Client: My target is the phosphatase-like domain of a beta-lactamase hydrolase-like protein from Erythrobacteraceae: MDGLIDLDNKLHVFTRAPNEADLRDLSRAGIRSVVNLRAPGENGEVLAPVTEGEVAAKSGLAYLSFPVTPADLNARTASTIRAEMEQLPTPIAIHCASGKRASLMALAHWAHRQDAGASEAAAKAEAAGLKVSEADLQPLIEP

My starting design is this 93-residue minibinder: MEPREVVKDGREGLYVPKDDLAEGARFQRRMREIGVLVEIERDKENEGYYFVPSEIPEEERRKGEERVERLKREYRRLMEEFRRLLEEKRRRR

Computed backbone of the complex, before any changes:
């Protein structure tokens, strides 16, 4: 599926904000849960969060709304999101507006599962085609 | 501010300050377990969010009045549970 990046068999990044057709396509691609990191009313909103949740439910997707702002790009937030994602049916697709926040949170989760550091997460990002750096990842991954 | 029970547009829900979003995620998880979708709205005046249940889905309504009443009872039980948890957290602070 275009825009869907696999980190492993349980965790995927969707690199844009999904429209209604994207949510149906995610379900057909085998995704079972969607995590939306956008705050309600962000610039460039494709679906309002209430509408996204309704469409996700109709498509058979579990849905979690967890707003993340730039100030929230830290290890505490990553740990909190990780704990809630562990309660969701897998595979999970995580998204924001353009994919950066989603990539960072997904890679922090991946790194935790791999017992890996920021350097390894950055290498994973590069291999997957995700445009985030080690410097971006360091605040989310505790040494 | 702190997480609290609210009524929004005639529906009982939860208000969650930005720094307590774990509680909003927990609320969504518990509602998902009983089949209730949660709507999220940004508080324009403070840093926080409203978490409010969506209307009962048409599919559930078609299963009959007993099913609708069961969902309402389950929802009321969960809201009471959240109210007690939030009161307990306030006493520990």
């Amino acid at each position: 599926m275009d825009g869907l990046i696999d980190l492993d068999n349980k965790l995927h990044v969707f690199t844009r904000a999904p429209n209604e057709a994207d949510l149906r396509d995610l379900s057909r691609a085998g995704i079972r849960s969607v995590v939306n990191l956008r705050a309600p009313g962000e610039n460039g909103e494709v679906l309002a969060p209430v509408t996204e949740g309704e469409v996700a439910a109709k498509s058979g997707l579990a849905y979690l709304s967890f707003p993340v702002t730039p100030a929230d790009l830290n290890a505490r937030t990553a740990s909190t999101i990780r704990a809630e994602m562990e309660q969701l049916p897998t595979p999970i697709a995580i998204h924001c507006a353009s994919g950066k926040r989603a990539s960072l949170m997904a890679l922090a989760h991946w790194a935790h599962r791999q017992d890996a550091g920021a350097s390894e997460a950055a290498a994973k990002a590069e291999a997957a085609g995700l445009k985030v750096s080690e410097a971006d990842l360091q605040p989310l991954i505790e040494p | 501010m702190e997480p609290r029970e609210v009524v929004k547009d005639g529906r009982e829900g939860l208000y969650v300050p930005k720094d307590d979003l774990a509680e909003g995620a927990r609320f969504q998880r518990r509602m998902r377990e009983i089949g209730v979708l949660v709507e999220i709205e940004r508080d324009k005046e403070n840093e926080g969010y409203y978490f409010v249940p969506s209307e009962i889905p048409e599919e559930e309504r078609r299963k009959g009045e007993e099913r609708v009443e069961r969902l309402k009872r389950e929802y009321r039980r969960l809201m009471e549970e959240f109210r007690r948890l939030l009161e307990e957290k306030r006493r520990r602070r």

How does it sit?

Consultant: Its first helix lies against target L64 to P67, E84 and Q87. Its strands cover target P40, V50, G53 and E54, and its loop residue K18 pairs with target D72. The structures, and every verdict on whether binding rises, falls or holds, are computed rather than measured.

Client: Binder Q28, in the first helix, packs against target L64 and S65 and hydrogen-bonds to the S65 backbone. Strand residue R42 grazes target A39 and P40. Would you expect Q28->F/R42->K to help engagement?

Consultant: No, it should hinder it severely. No reliable pose emerges. Phenylalanine cannot make that hydrogen bond, though either substitution could be responsible.

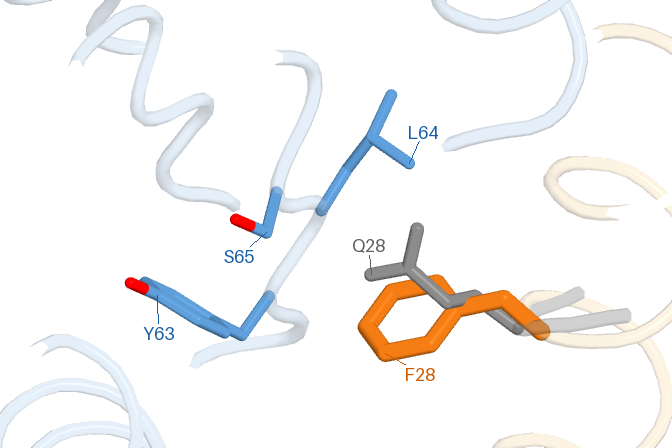
Q28->F near target Y63, L64 and S65, with the old side chain gray, the new one orange and target residues blue. Each close-up shows one of several predicted models, with close polar atoms joined by dashes; the text counts only contacts that most of the models share.

Client: In that helix, A25 rests on target F66 and E84, while R29 salt-bridges to E84 and touches Q87. Would A25->F/R29->S loosen the hold?

Consultant: Yes, drastically, by prediction, leaving no dependable pose. A ring may crowd alanine's small space, and serine cannot supply arginine's charge.

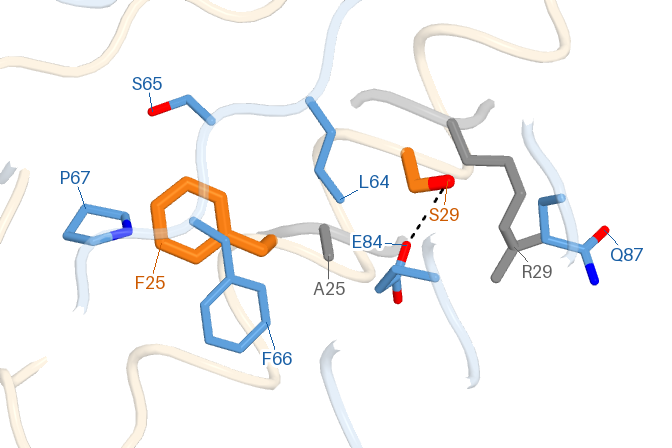
A25->F/R29->S near target F66, E84 and Q87.

Client: Binder E55, on a strand, and P57, in the following loop, make no lasting contact. In which direction does E55->V/P57->L push binding?

Consultant: Upward, in the model. V55 packs against target V50 and E54, L57 meets target A57, and binder E58 pairs with target K58, though the first helix loses some packing. Added nonpolar contact probably helps. This mutant becomes the working design.

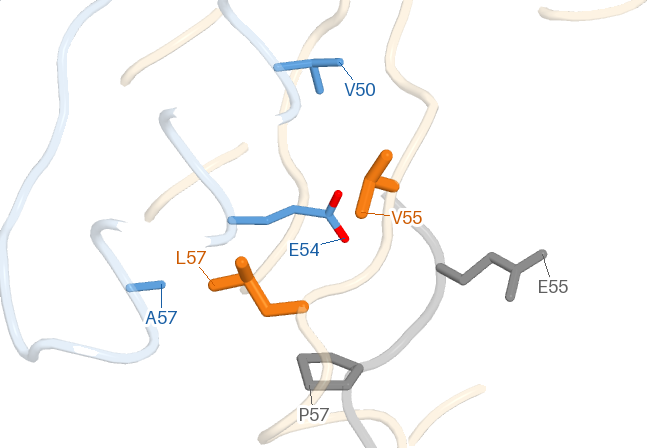
E55->V/P57->L near target V50, E54 and A57.

Client: Helix residue L21 lies on target F66, and V55 on V50 and E54. Does L21->M/V55->M make the binder stickier?

Consultant: No, it is predicted to be about equally sticky. M21 keeps the F66 contact, while M55 only brushes E54. Methionine seems tolerable, but the working design stays.

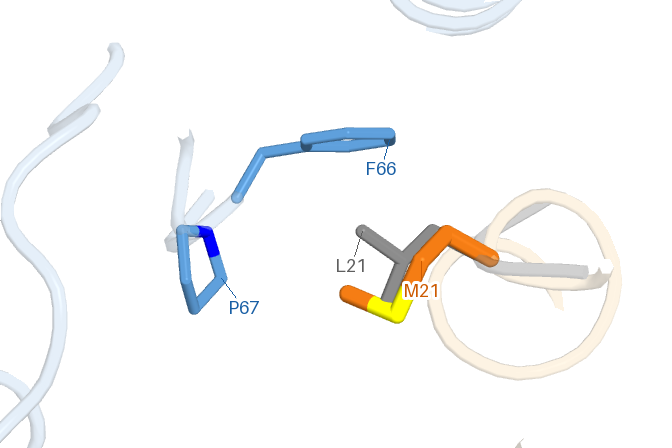
L21->M near target F66 and P67.

Client: R29 still holds target E84 and Q87. Should R29->W alone help engagement?

Consultant: No, it should hinder it badly, and no convincing pose remains. This isolates position 29, suggesting that bulk cannot replace a flexible, positive partner for E84.

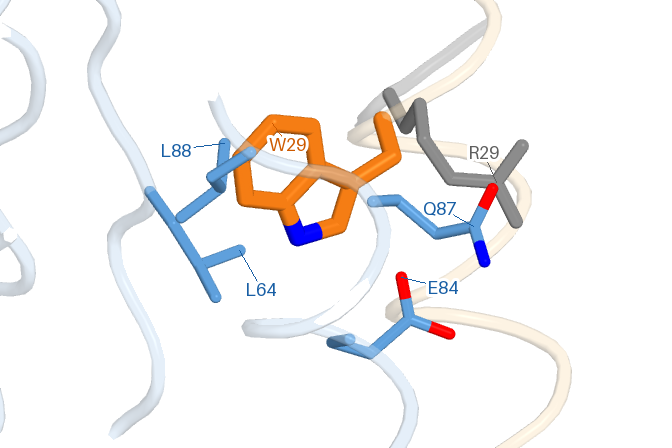
R29->W near target E84, Q87 and L88.

Client: Strand residue E39 now only skims target V50. Would you expect E39->L to loosen the hold?

Consultant: No, the modelled hold tightens. L39 packs against target P49 and V50, a nonpolar patch that likely suits leucine better than a carboxylate. The pose shifts: binder L37 reaches target Y63 and I40 reaches F66, while K18 loses D72. The working design takes this substitution.

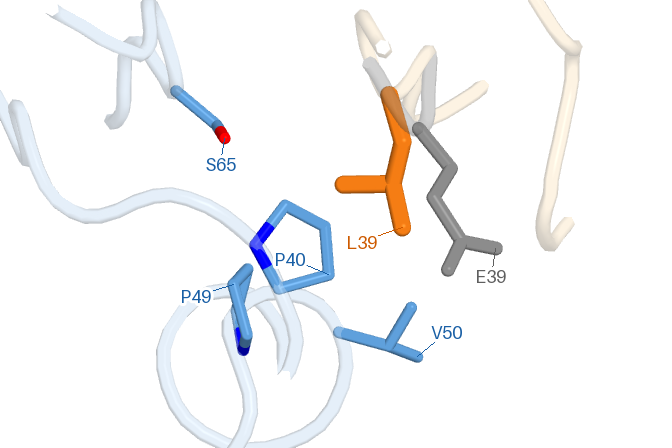
E39->L near target P49 and V50.

Client: Helix residue A22 grazes target T80, and R42 now salt-bridges to target D72. Which way does A22->E/R42->V push binding?

Consultant: Steeply downward in the prediction, with no trustworthy pose. Valine cannot pair with D72, and the larger, charged glutamate may add to the damage.

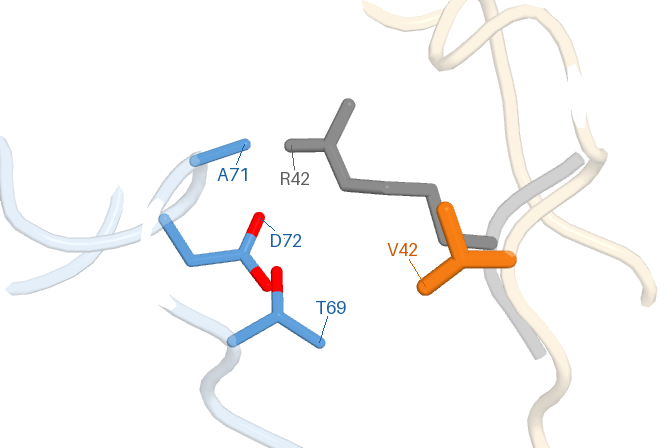
R42->V near target T69, A71 and D72.

Client: L21 sits against target F66 and T80, and strand residue E41 brushes target P40. Is L21->F/E41->P stickier?

Consultant: No, much less sticky, as computed, and it finds no reliable pose. The rigid ring may fit poorly where leucine and methionine can sit, or proline may disrupt the strand.

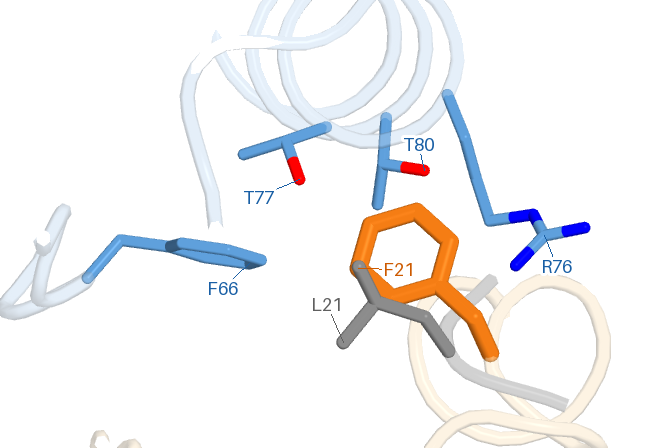
L21->F near target F66, R76 and T80.

Client: L39 covers target P49 and V50, with E41 again just reaching P40. Would L39->Y/E41->L help engagement?

Consultant: No, it should hinder it greatly. The model settles on no clear pose. Tyrosine may be too large for that patch, although L41 could share the blame.

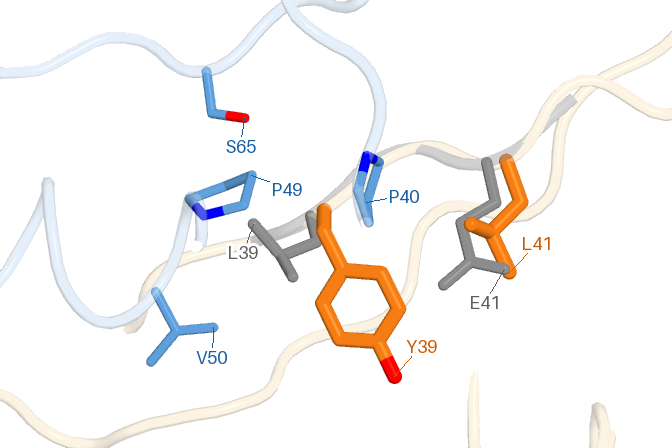
L39->Y/E41->L near target P40, P49 and V50.

Client: With R29 on target E84 and Q87, and L39 on P49 and V50, would R29->N/L39->A loosen the hold?

Consultant: Yes, it is expected to loosen sharply. The binder sits differently, and neither new residue keeps a stable contact. Both are probably too short, and asparagine also lacks the charge.

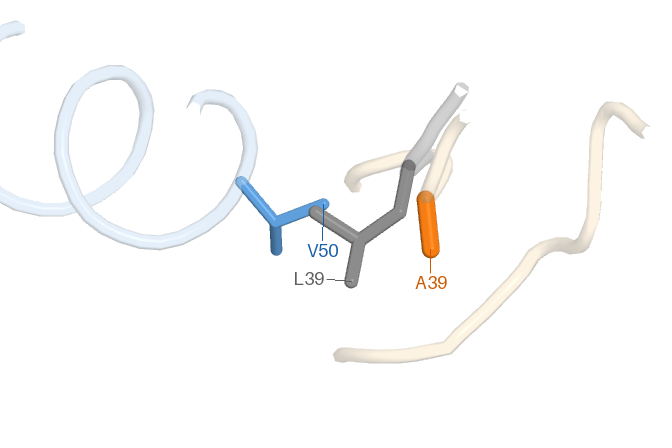
L39->A near target V50.

Client: Take L21, on target F66 and T80, together with R42, paired with D72. Where does L21->F/R42->Y send binding?

Consultant: Far downward, according to the model, without a credible pose. Tyrosine gives up the salt bridge, and phenylalanine may again fit badly, but neither is tested alone.

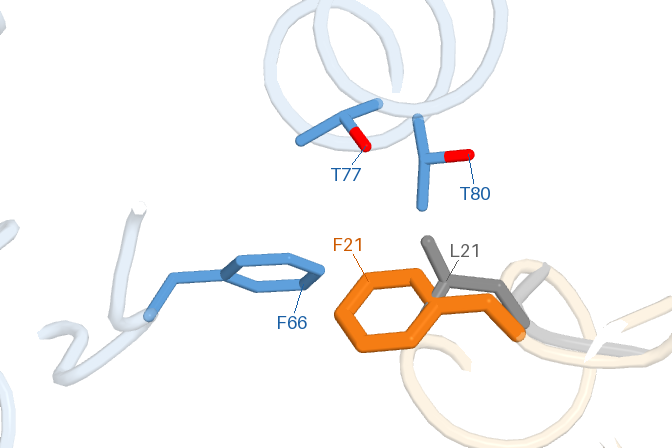
L21->F near target F66, T77 and T80.

Client: Strand residue V7 has no lasting contact, and K18 now only grazes target R76. Does V7->E/K18->Q make the binder stickier?

Consultant: Yes, stickier, by prediction. Q18 packs against R76 and hydrogen-bonds to it through both backbone and side chain, and binder L21 reaches R76 too. E7 makes no steady contact, so the likelier cause is a neutral amide replacing a positive charge beside arginine. Both substitutions join the working design.

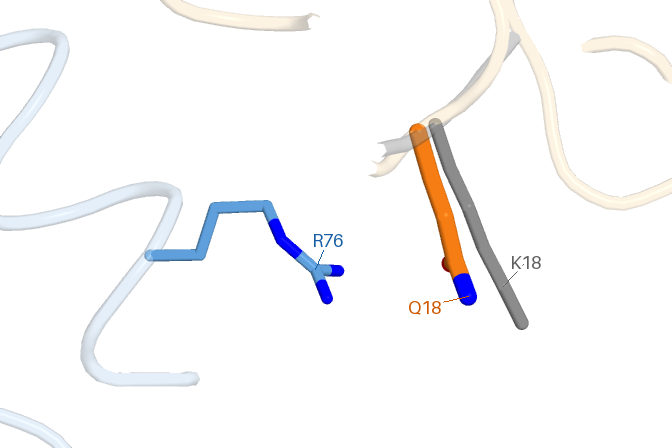
K18->Q near target R76.

Client: Binder R32 lightly touches target Y63, L64, E84 and L88, and L57 now leans on target E54. Would you expect R32->Y/L57->Y to help?

Consultant: No, it should hinder engagement heavily, and no dependable pose appears. Either ring might crowd the interface, but the contacts cannot say which.

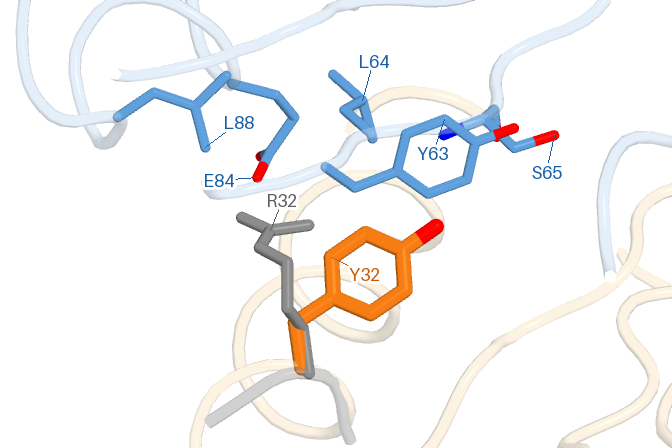
R32->Y near target Y63, L64, E84 and L88.

Client: Next to L57, binder E58 opens the second helix. It salt-bridges to target K58 and makes a backbone hydrogen bond to target E54, despite their like charges. Would L57->E/E58->H loosen the hold?

Consultant: Yes, the predicted hold loosens. E57 makes no stable contact, H58 merely brushes E54, and binder R61 loses its salt bridge to E54. Trading leucine's packing for an acid near E54 probably hurts, as may losing the K58 pairing.

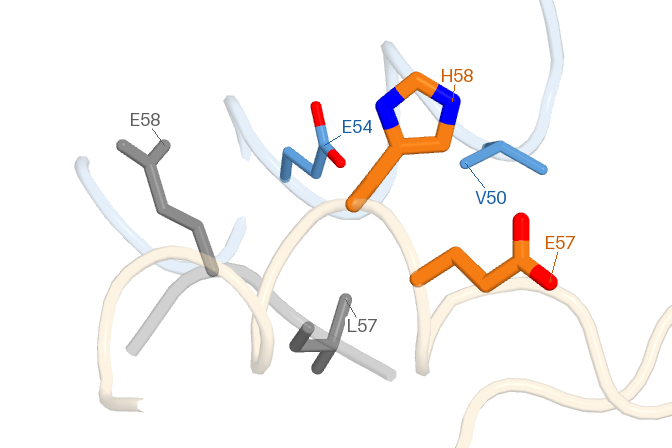
L57->E/E58->H near target V50 and E54.

Client: Binder E80, in the third helix, has no steady contact. In which direction does E80->R push binding?

Consultant: Nowhere; computed binding stays about level. R80 also stays clear of the target. Q18 loses its side-chain hydrogen bond to target R76, hinting that this bond is dispensable. The working design is unchanged.

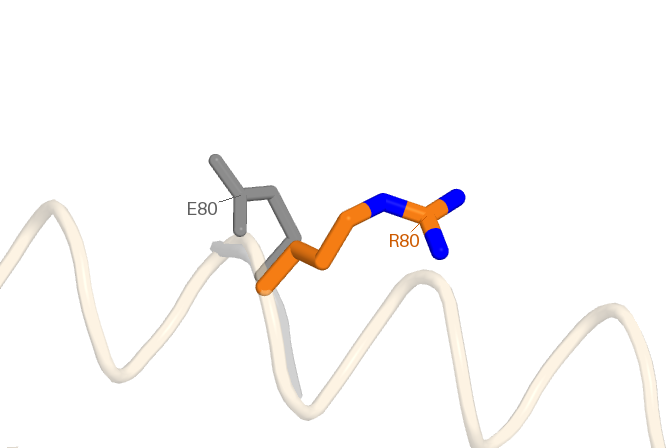
E80->R, with no target residue close enough to show.

Client: Strand residue I56 skims target E54, where L57 packs. Is I56->H/L57->K stickier?

Consultant: No, less sticky in the model. Neither newcomer holds a contact, although lysine could in principle pair with E54. Binder V55 loses target V50, and the hydrogen bonds from E58's backbone and Q18's side chain disappear. This stretch seems to prefer nonpolar residues.

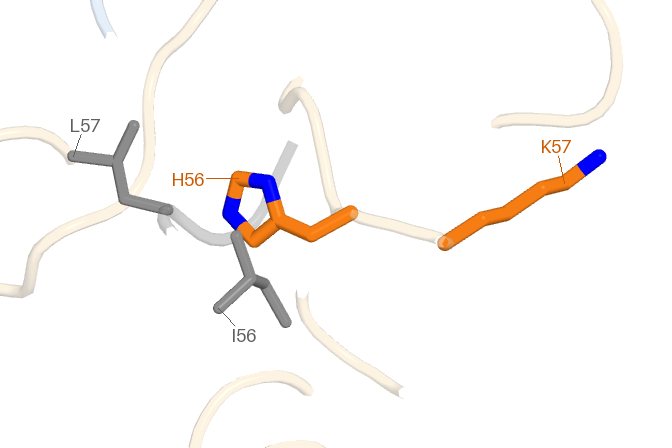
I56->H/L57->K, with no target residue close enough to show.

Client: Q18 packs and hydrogen-bonds with target R76, and L57 rests on E54. Should Q18->M/L57->I help engagement?

Consultant: No, it should hinder it greatly. M18 keeps the packing and backbone bond but lacks the amide, and I57 loses steady contact. Binder L21 leaves R76, A25 leaves F66, and E58's backbone bond goes. The cost may be spread across both ends of the interface.

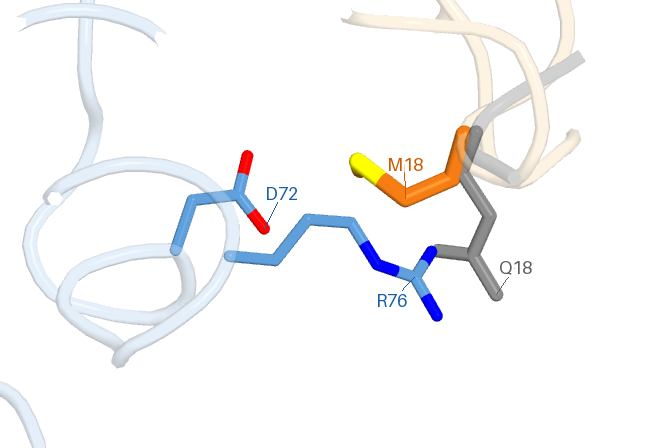
Q18->M near target D72 and R76.

Client: Strand residue S54 brushes target V50, and L57 touches target E54. Would S54->T/L57->I loosen the hold?

Consultant: Yes, it is predicted to loosen. T54 packs against V50 and binder E41 gains target P40, but I57 has no lasting contact, V55 loses V50 and E58 loses its backbone bond. Isoleucine branches closer to the backbone, so leucine's shape may matter, though position 57 never changes alone.

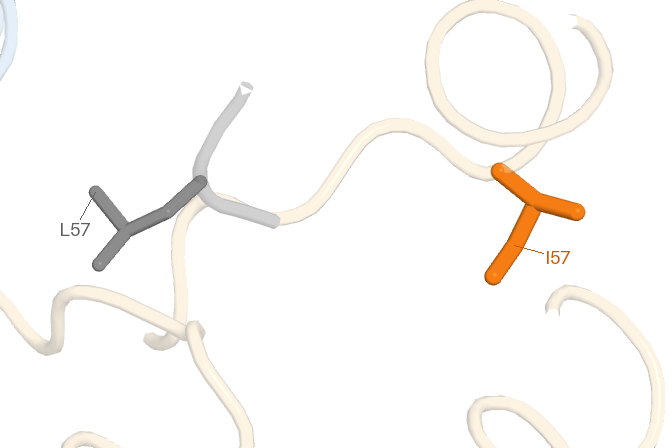
L57->I, with no target residue close enough to show.

Client: Which design is best overall?

Consultant: The one carrying V7->E/K18->Q/E39->L/E55->V/P57->L: MEPREVEKDGREGLYVPQDDLAEGARFQRRMREIGVLVLIERDKENEGYYFVPSVILEEERRKGEERVERLKREYRRLMEEFRRLLEEKRRRR

It is predicted to bind far better than the start, with a confidently modelled interface.

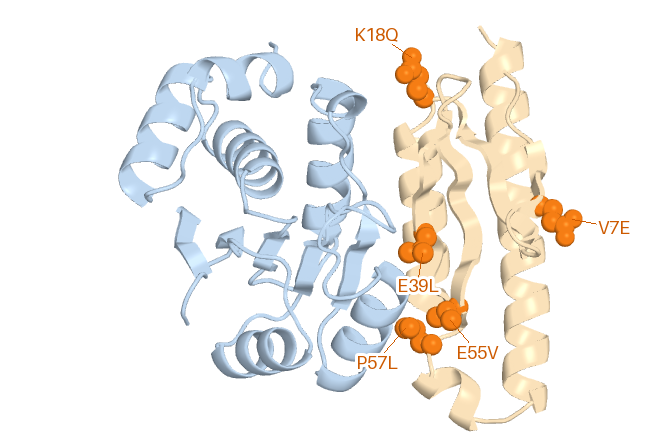
The final complex, with the target pale blue, the binder pale orange and side chains that differ from the start as orange spheres.

Client: What does this target want from a binder?

Consultant: The predictions favor medium-sized nonpolar side chains over two patches. Binder L37, L39 and V55 cover target V50, with L57 alongside on target E54. Binder L21, the small A25 and I40 cover target F66.

Around those patches they favor matched polar partners: binder R29 for target E84, R42 for D72, E58 for K58, R61 for E54, Q28 for the S65 backbone, and neutral Q18 with acidic D19 for R76.

They argue against replacing R29, the one loss traced to a single substitution. Evidence from paired changes also discourages replacing R42 or L57, shrinking L39, and putting aromatic rings at binder positions 21, 25, 28, 32 or 39.